The starting design is a nanobody that sits against a CopG family transcriptional regulator from Neisseriales, using its three CDR loops and part of its framework. Every pose and every statement about binding here comes from a computed prediction of the interface, and nothing has been measured.

The target sequence: MKPAFQHLATATLFALSTAAWAGPQATLYKSPGCGCCGEHARYLEQQGWQIRQIESNDMSAIKTRYGTAAAPSCHTLVVGKYAIEGHVPVAAIDKLLKQQPKNVKAISAPGMPANSPGMGPYTPGTIDVVAVDAAGKVKPWGKF

The starting nanobody: EVQLVESGGGLVQAGGSLRLSCVASGIGSLTDYMAWYRQPPGNERDWVATIWGSMTYYADSVKGRFTVSRDNAKNTLYLQMNSLEPEDTATYYCWDLLRRIWGQGTLVTVSS

This is the structural model for those sequences.
């Protein structure tokens, strides 16, 4: 005498569709206590970027390693194979990541322009950005 | 209108020293953001050094031998070049990165 007992297990698979923000991941190198560097990181995070901040006591070595020393600013952001030097508007970075130019190692907003993202009120179209190649040659990238 | 004028180039023996100057002339002054480049014969311009405020940066090939500095009272950028080698032979240019203007260049020849 058998009885076969079948369990009907209803497995409800809840696909949690909580997509993490899928923006670019980058590492930001800065001197200890650089407030404006952190504000630029926040500006990018508001655009969906995931930023890891690392303090360095030798930013000159960082800029040499990532190819930004010819057109330096206060911080160096590394995304993929590119470096982003200083308070660069996201539109300039988006152009770089879309175009993937082989003859560019970095883009820079040289110095700390007062109206650049993270320094003060940002006005699009007013920030000069330059491209830097592996030999340290500096060429226009655009005005963002 | 601002013009950049380099001087101090010449012929020097290997191991010697030279000091280059770059003076802003016309109406204006040096900006806070200046650089030196060099163009070896038959080659492209290569970055040498950048000065931004009090911060200085150097290409690996010149680090420890070259020093960039500025005298704001004289409106003059300097490049002190020590322990010169034949591979330092080039035309040296100053560059105002914010205005995007070049000087005319000064030739440095290092003989062995």
């Amino acid at each position: 005498m058998k009885p076969a007992f079948q369990h009907l297990a209803t497995a409800t698979l809840f696909a949690l569709s909580t997509a993490a923000w899928a923006g670019p991941q980058a590492t930001l190198y800065k001197s200890p206590g650089c407030g404006c560097c952190g504000e630029h990181a926040r500006y990018l995070e508001q655009q969906g970027w995931q930023i890891r901040q690392i303090e360095s006591n030798d930013m000159s070595a960082i800029k040499t390693r990532y190819g930004t020393a010819a057109a330096p600013s206060c911080h160096t952001l590394v995304v993929g194979k590119y470096a982003i030097e200083g308070h660069v508007p996201v539109a300039a970075i988006d152009k770089l990541l879309k175009q993937q130019p082989k003859n560019v190692k970095a883009i820079s907003a040289p110095g700390m322009p007062a109206n650049s993202p993270g320094m003060g009120p940002y006005t699009p179209g007013t920030i000069d950005v330059v491209a830097v190649d592996a030999a340290g040659k500096v060429k226009p990238w655009g005005k963002f | 209108e601002v013009q950049l004028v380099e001087s101090g180039g010449g012929l020097v023996q290997a191991g010697g020293s030279l000091r280059l100057s770059c003076v802003a002339s016309g109406i204006g002054s040096l900006t806070d953001y200046m650089a030196w480049y060099r163009q070896p014969p038959g080659n492209e311009r290569d970055w040498v050094a950048t000065i931004w405020g009090s911060m200085t940066y150097y290409a690996d090939s010149v680090k420890g031998r070259f020093t960039v500095s500025r005298d704001n009272a004289k409106n003059t950028l300097y490049l002190q070049m020590n322990s010169l080698e034949p591979e330092d032979t080039a035309t040296y240019y100053c560059w105002d990165l914010l205005r995007r203007i070049w000087g005319q260049g000064t030739l440095v020849t290092v003989s062995s």

Residues are numbered sequentially along each chain, with no antibody numbering scheme. The nanobody gathers around a target loop running from A69 to S73. From CDR1, Y33 hydrogen bonds to the backbone of A71 and P72 and also lies against P110 and G111 in a second target loop. In CDR2, T50 hydrogen bonds to the backbone of A70, W52 covers P72, S73, G111 and M112, and Y57 reaches from A69 and P72 to the helix carrying S60 and K63. L97 in CDR3 rests on A71 and P110.

From the framework, W47 lies over the target's A69, A70 and G136, Y37 hydrogen bonds to the backbone of G136, and E44 forms a salt bridge with K137. Each trial makes one change to the nanobody and is compared with the parent, the best design so far.

Trial 1 makes the change Y57L, and predicted binding is far weaker. The tyrosine spans the target's S60, K63, A69 and P72, whereas the leucine variant has no reliable pose at all. Leucine is hydrophobic but shorter and branched, so it probably cannot replace a flat ring that lies between helix and loop.

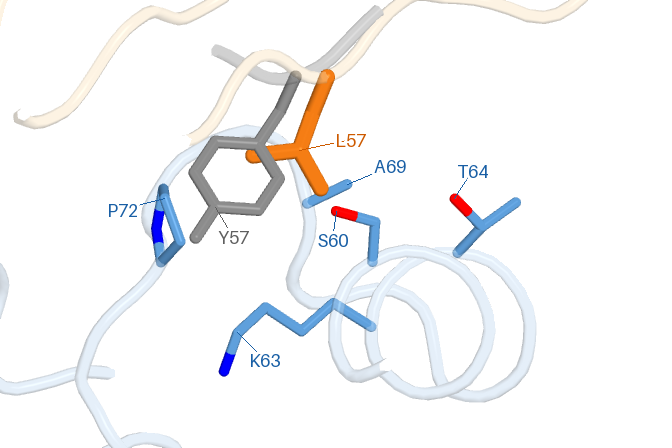
Y57L beside target residues S60, K63, A69 and P72, with the old side chain in gray, the new one in orange and the target's residues in blue. Here and below, any dashes link polar atoms that lie close in one sampled model; the text goes by what most predictions agree on, which may be fewer bonds.

Trial 2 tries Y57N, for a large predicted loss. Asparagine hydrogen bonds to the target's S60 and the backbone of A69, and it still touches A69, but it gives up K63 and P72. Elsewhere, the nanobody's M55 moves against P72 and L97 loses A71. The new hydrogen bonds seem a poor trade for the ring's broad coverage.

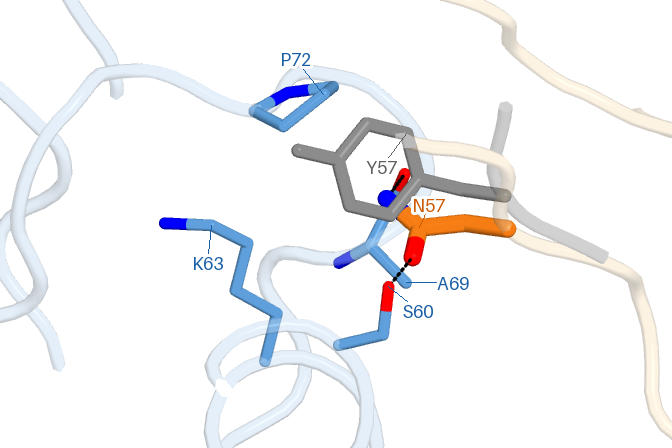
Y57N with the target's S60, K63, A69 and P72.

In trial 3, L97I is predicted to be about neutral. Isoleucine keeps the contact with the target's P110 and lets go of A71. The position seems to tolerate a differently branched side chain of the same size, but with no clear gain the parent stays.

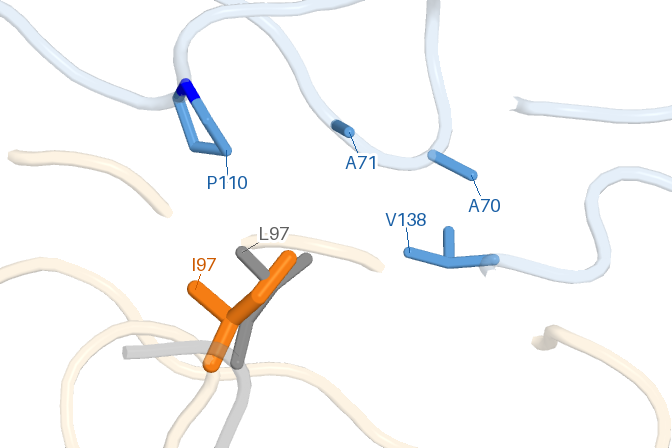
L97I near the target's A70, A71, P110 and V138.

With W95Y in trial 4, computed binding goes up. Neither tryptophan nor tyrosine makes steady contact with the target from this CDR3 position, and the only other difference is that L97 slips off the target's P110. The contacts do not explain the gain, though a smaller ring might let CDR3 settle differently. Y95 is carried forward.

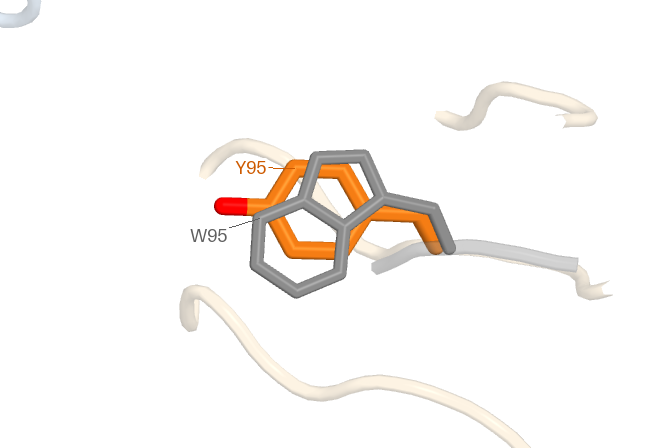
W95Y, with no target residue close enough to be drawn.

Trial 5 brings R100L, and predicted affinity falls sharply. In the parent, this CDR3 arginine only grazes the target's D128. With leucine in its place, the model cannot position the nanobody with confidence, a bigger effect than so faint a contact would suggest.

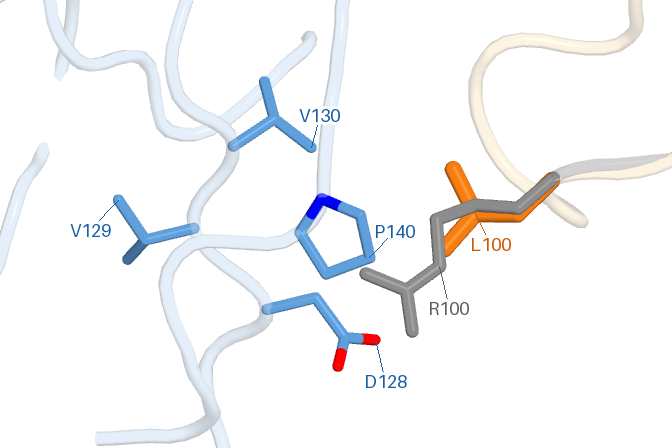
R100L laid onto the earlier design's pose, near the target's D128, V129, V130 and P140.

R100Y, in trial 6, also leaves predicted binding much weaker. Tyrosine offers bulk and a polar tip in place of the charge, but no dependable pose emerges. Size alone does not seem to substitute for arginine in this parent.

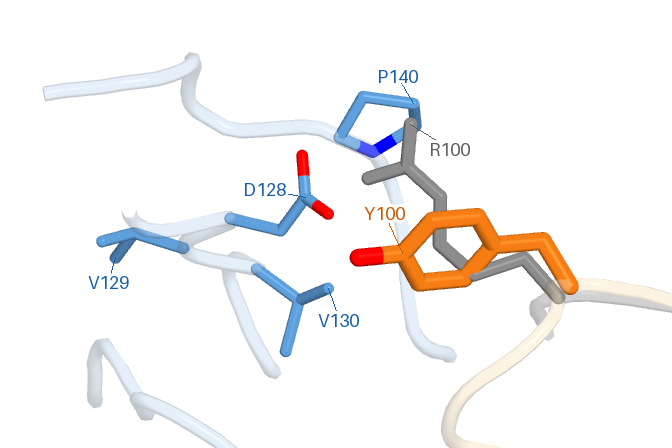
R100Y placed on the earlier design's pose, alongside the target's D128, V129, V130 and P140.

Trial 7 tests R100S, and computed binding drops steeply. Small, polar serine leaves the pose just as uncertain. All three replacements remove a positive charge near the target's acidic D128, so that attraction may help hold this particular parent in place. R100 is kept.

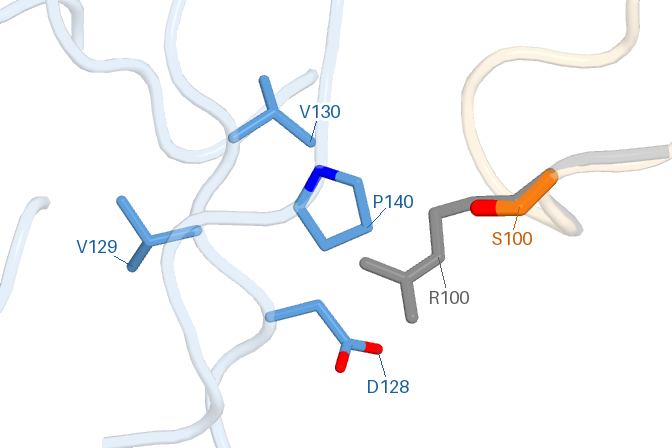
R100S overlaid on the earlier design's pose, with target residues D128, V129, V130 and P140.

Trial 8 repeats Y57L, now on the parent carrying Y95, and it is predicted to be strongly deleterious. The tyrosine's contacts with the target's S60, K63, A69 and P72 again give way to an unresolved pose. The change in CDR3 has not made the CDR2 ring dispensable.

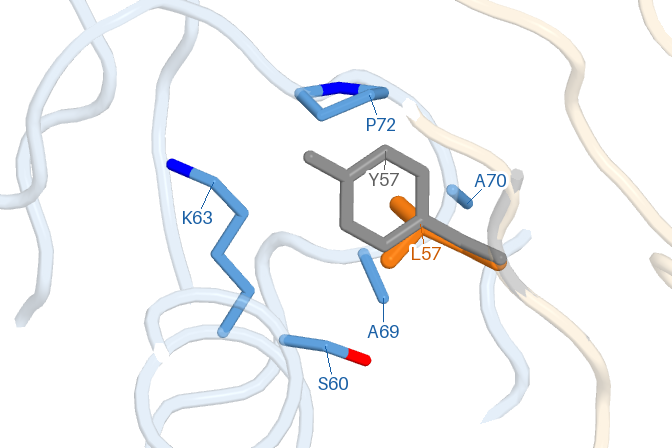
Y57L set onto the earlier design's pose, among the target's S60, K63, A69, A70 and P72.

In trial 9, Y33L brings a large predicted gain. Leucine gives up the tyrosine's hydrogen bonds to the backbone of the target's A71 and P72, along with its packing against A71 and G111. It keeps P72 and P110, and the nanobody's L97 regains P110.

Proline rings offer nonpolar surfaces that suit a leucine, and a shorter side chain may let the nanobody seat more comfortably against the two loops. A residue with many contacts, even hydrogen bonds, is not necessarily the best fit. L33 joins Y95 in the parent.

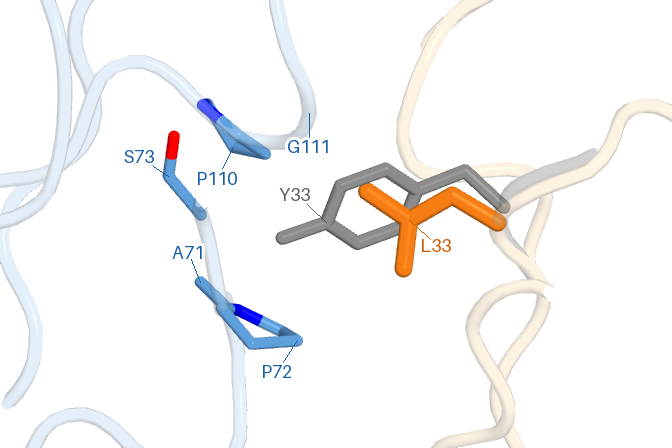
Y33L beside the target's A71, P72, S73, P110 and G111.

Trial 10 makes the change R99K, and predicted affinity holds about level. Neither side chain has a lasting contact with the target, and the positive charge is preserved, so little is disturbed. The parent keeps R99.

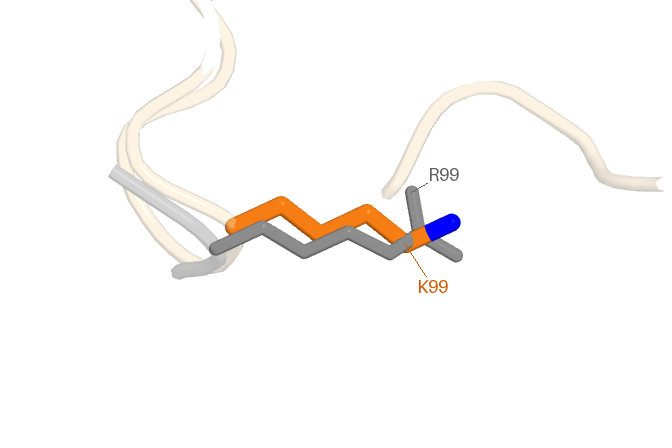
R99K, which has no target residue near enough to show.

With Y57R in trial 11, computed binding goes down a long way. The tyrosine's packing against the target's S60, K63, A69 and P72 is replaced by no trustworthy pose. Arginine has the reach, but it lacks the aromatic ring and would bring a positive charge close to K63. The missing ring is what all the replacements here share, making it the likeliest explanation.

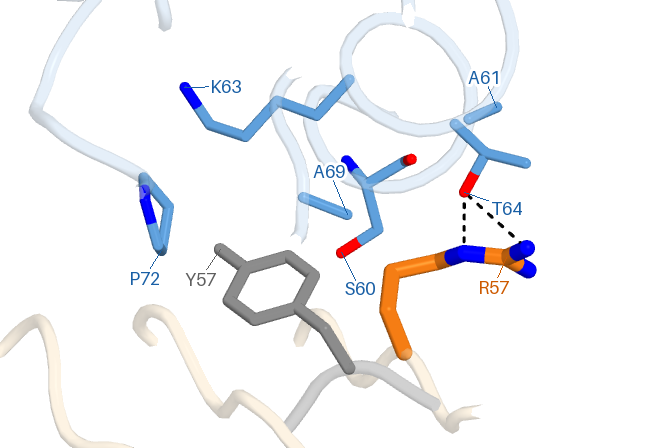
Y57R near target residues S60, K63, A69 and P72.

Trial 12 returns to R100L, and predicted binding is stronger. In this parent, R100 forms a salt bridge with the target's D128 but also sits near the like charge of K143. Leucine drops both charge interactions, stays against D128 and adds V130. The nanobody's Y37 picks up the target's V138, and E44 packs against K137.

The same change gave a large predicted loss in trial 5, and the two parents differ only by Y33L. One plausible reading is that L33 steadies the pose enough for the arginine's charge to become unnecessary. Leucine can then cover a nonpolar spot on the target's strand without repelling K143. L100 is carried forward.

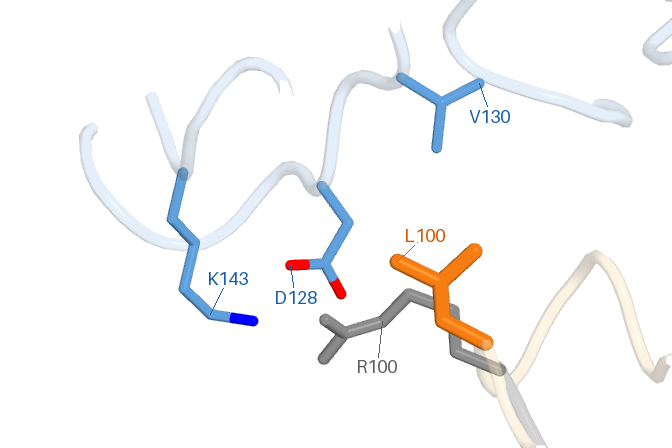
R100L with the target's D128, V130 and K143.

L97P, in trial 13, produces a large predicted loss. Where leucine rests on the target's A71 and P110, proline only brushes P110. The neighbouring L98 moves onto P110, but L100 loses D128 and V130, and Y37 loses V138. Proline restricts the backbone and has no amide hydrogen, so it probably reshapes CDR3 as well as shortening the side chain.

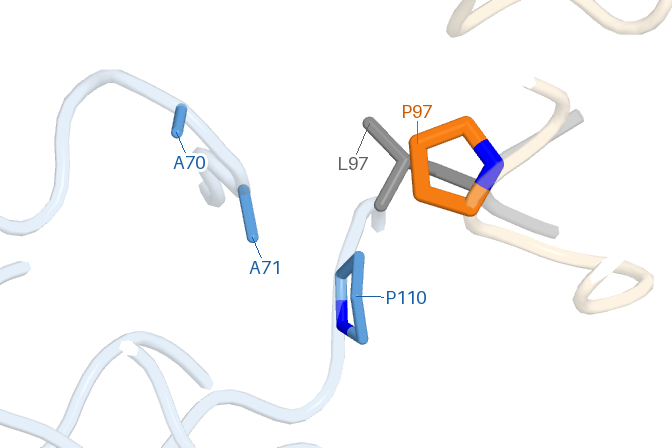
L97P next to the target's A70, A71 and P110.

Trial 14 tries L97F, and predicted affinity falls. Phenylalanine keeps the target's A71 and P110 and extends to A70 and V138. However, the nanobody's Y95, which touches V138 in this parent, loses that contact, and L100 loses V130. The larger ring appears to win its extra surface by displacing its neighbours, so L97 stays.

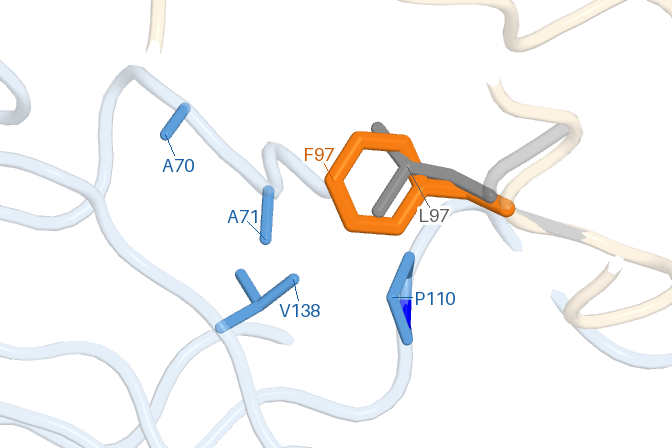
L97F among the target's A70, A71, P110 and V138.

In trial 15, T50W is predicted to be highly deleterious. Threonine hydrogen bonds to the backbone of the target's A70 and fits against A70 and P72, while the tryptophan variant yields no credible pose. The change removes a hydroxyl and adds a great deal of bulk right against the central loop, and either could be responsible.

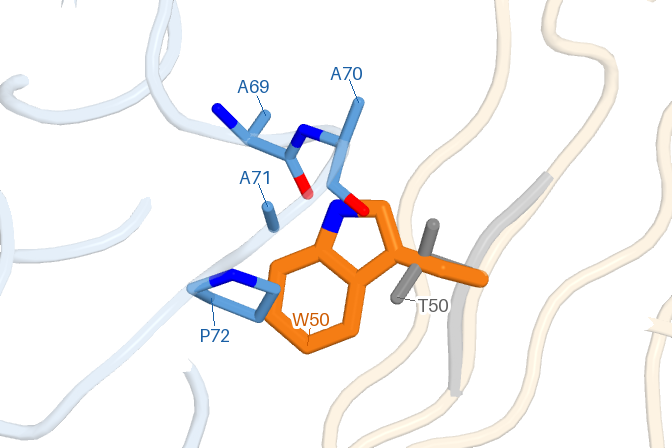
T50W laid onto the earlier design's pose, by the target's A69, A70, A71 and P72.

Trial 16 restores the original tryptophan with Y95W, and computed binding goes down. Both rings touch the target's V138, but with tryptophan the nanobody's Y37 loses V138 and L100 loses V130. This agrees with trial 4 in favoring tyrosine, and suggests that the larger ring crowds the residues around it.

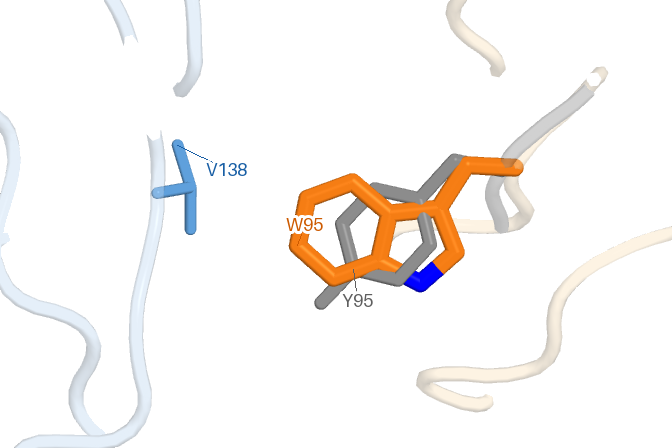
Y95W beside the target's V138.

The best design overall is the one from trial 12, carrying Y33L, W95Y and R100L. Its interface is modelled with confidence, and its predicted binding is far stronger than that of the start.

The final nanobody: EVQLVESGGGLVQAGGSLRLSCVASGIGSLTDLMAWYRQPPGNERDWVATIWGSMTYYADSVKGRFTVSRDNAKNTLYLQMNSLEPEDTATYYCYDLLRLIWGQGTLVTVSS

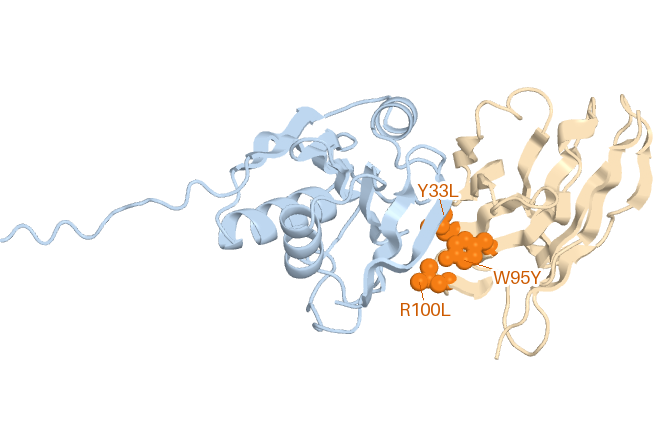
The whole final complex, with the target in pale blue, the nanobody in pale orange and the side chains that differ from the start as orange spheres.

For this target, the predictions favor close, mostly nonpolar packing around the loops that carry P72 and P110. On the nanobody, that means tyrosine at 57 to span loop and helix, a small threonine at 50 to meet the backbone of the target's A70, and leucine at 33 against both prolines. Position 97 suits leucine, with isoleucine about equal in the one parent where it was tried. Along the target's strands, the predictions prefer tyrosine to tryptophan at nanobody position 95, near V138, and leucine at 100 against D128 and V130, though only with L33 already in place.

Several other nanobody residues carry the modelled interface but were never varied. W47 and W52 cover the target's loops, Y37 meets G136 and V138, W102 also touches V138, and E44 and D46 form salt bridges with K137. The predictions argue against replacing the ring at 57 with leucine, asparagine or arginine, against putting tryptophan at 50, and against proline or phenylalanine at 97. They also caution against removing the arginine at 100 while position 33 is still tyrosine.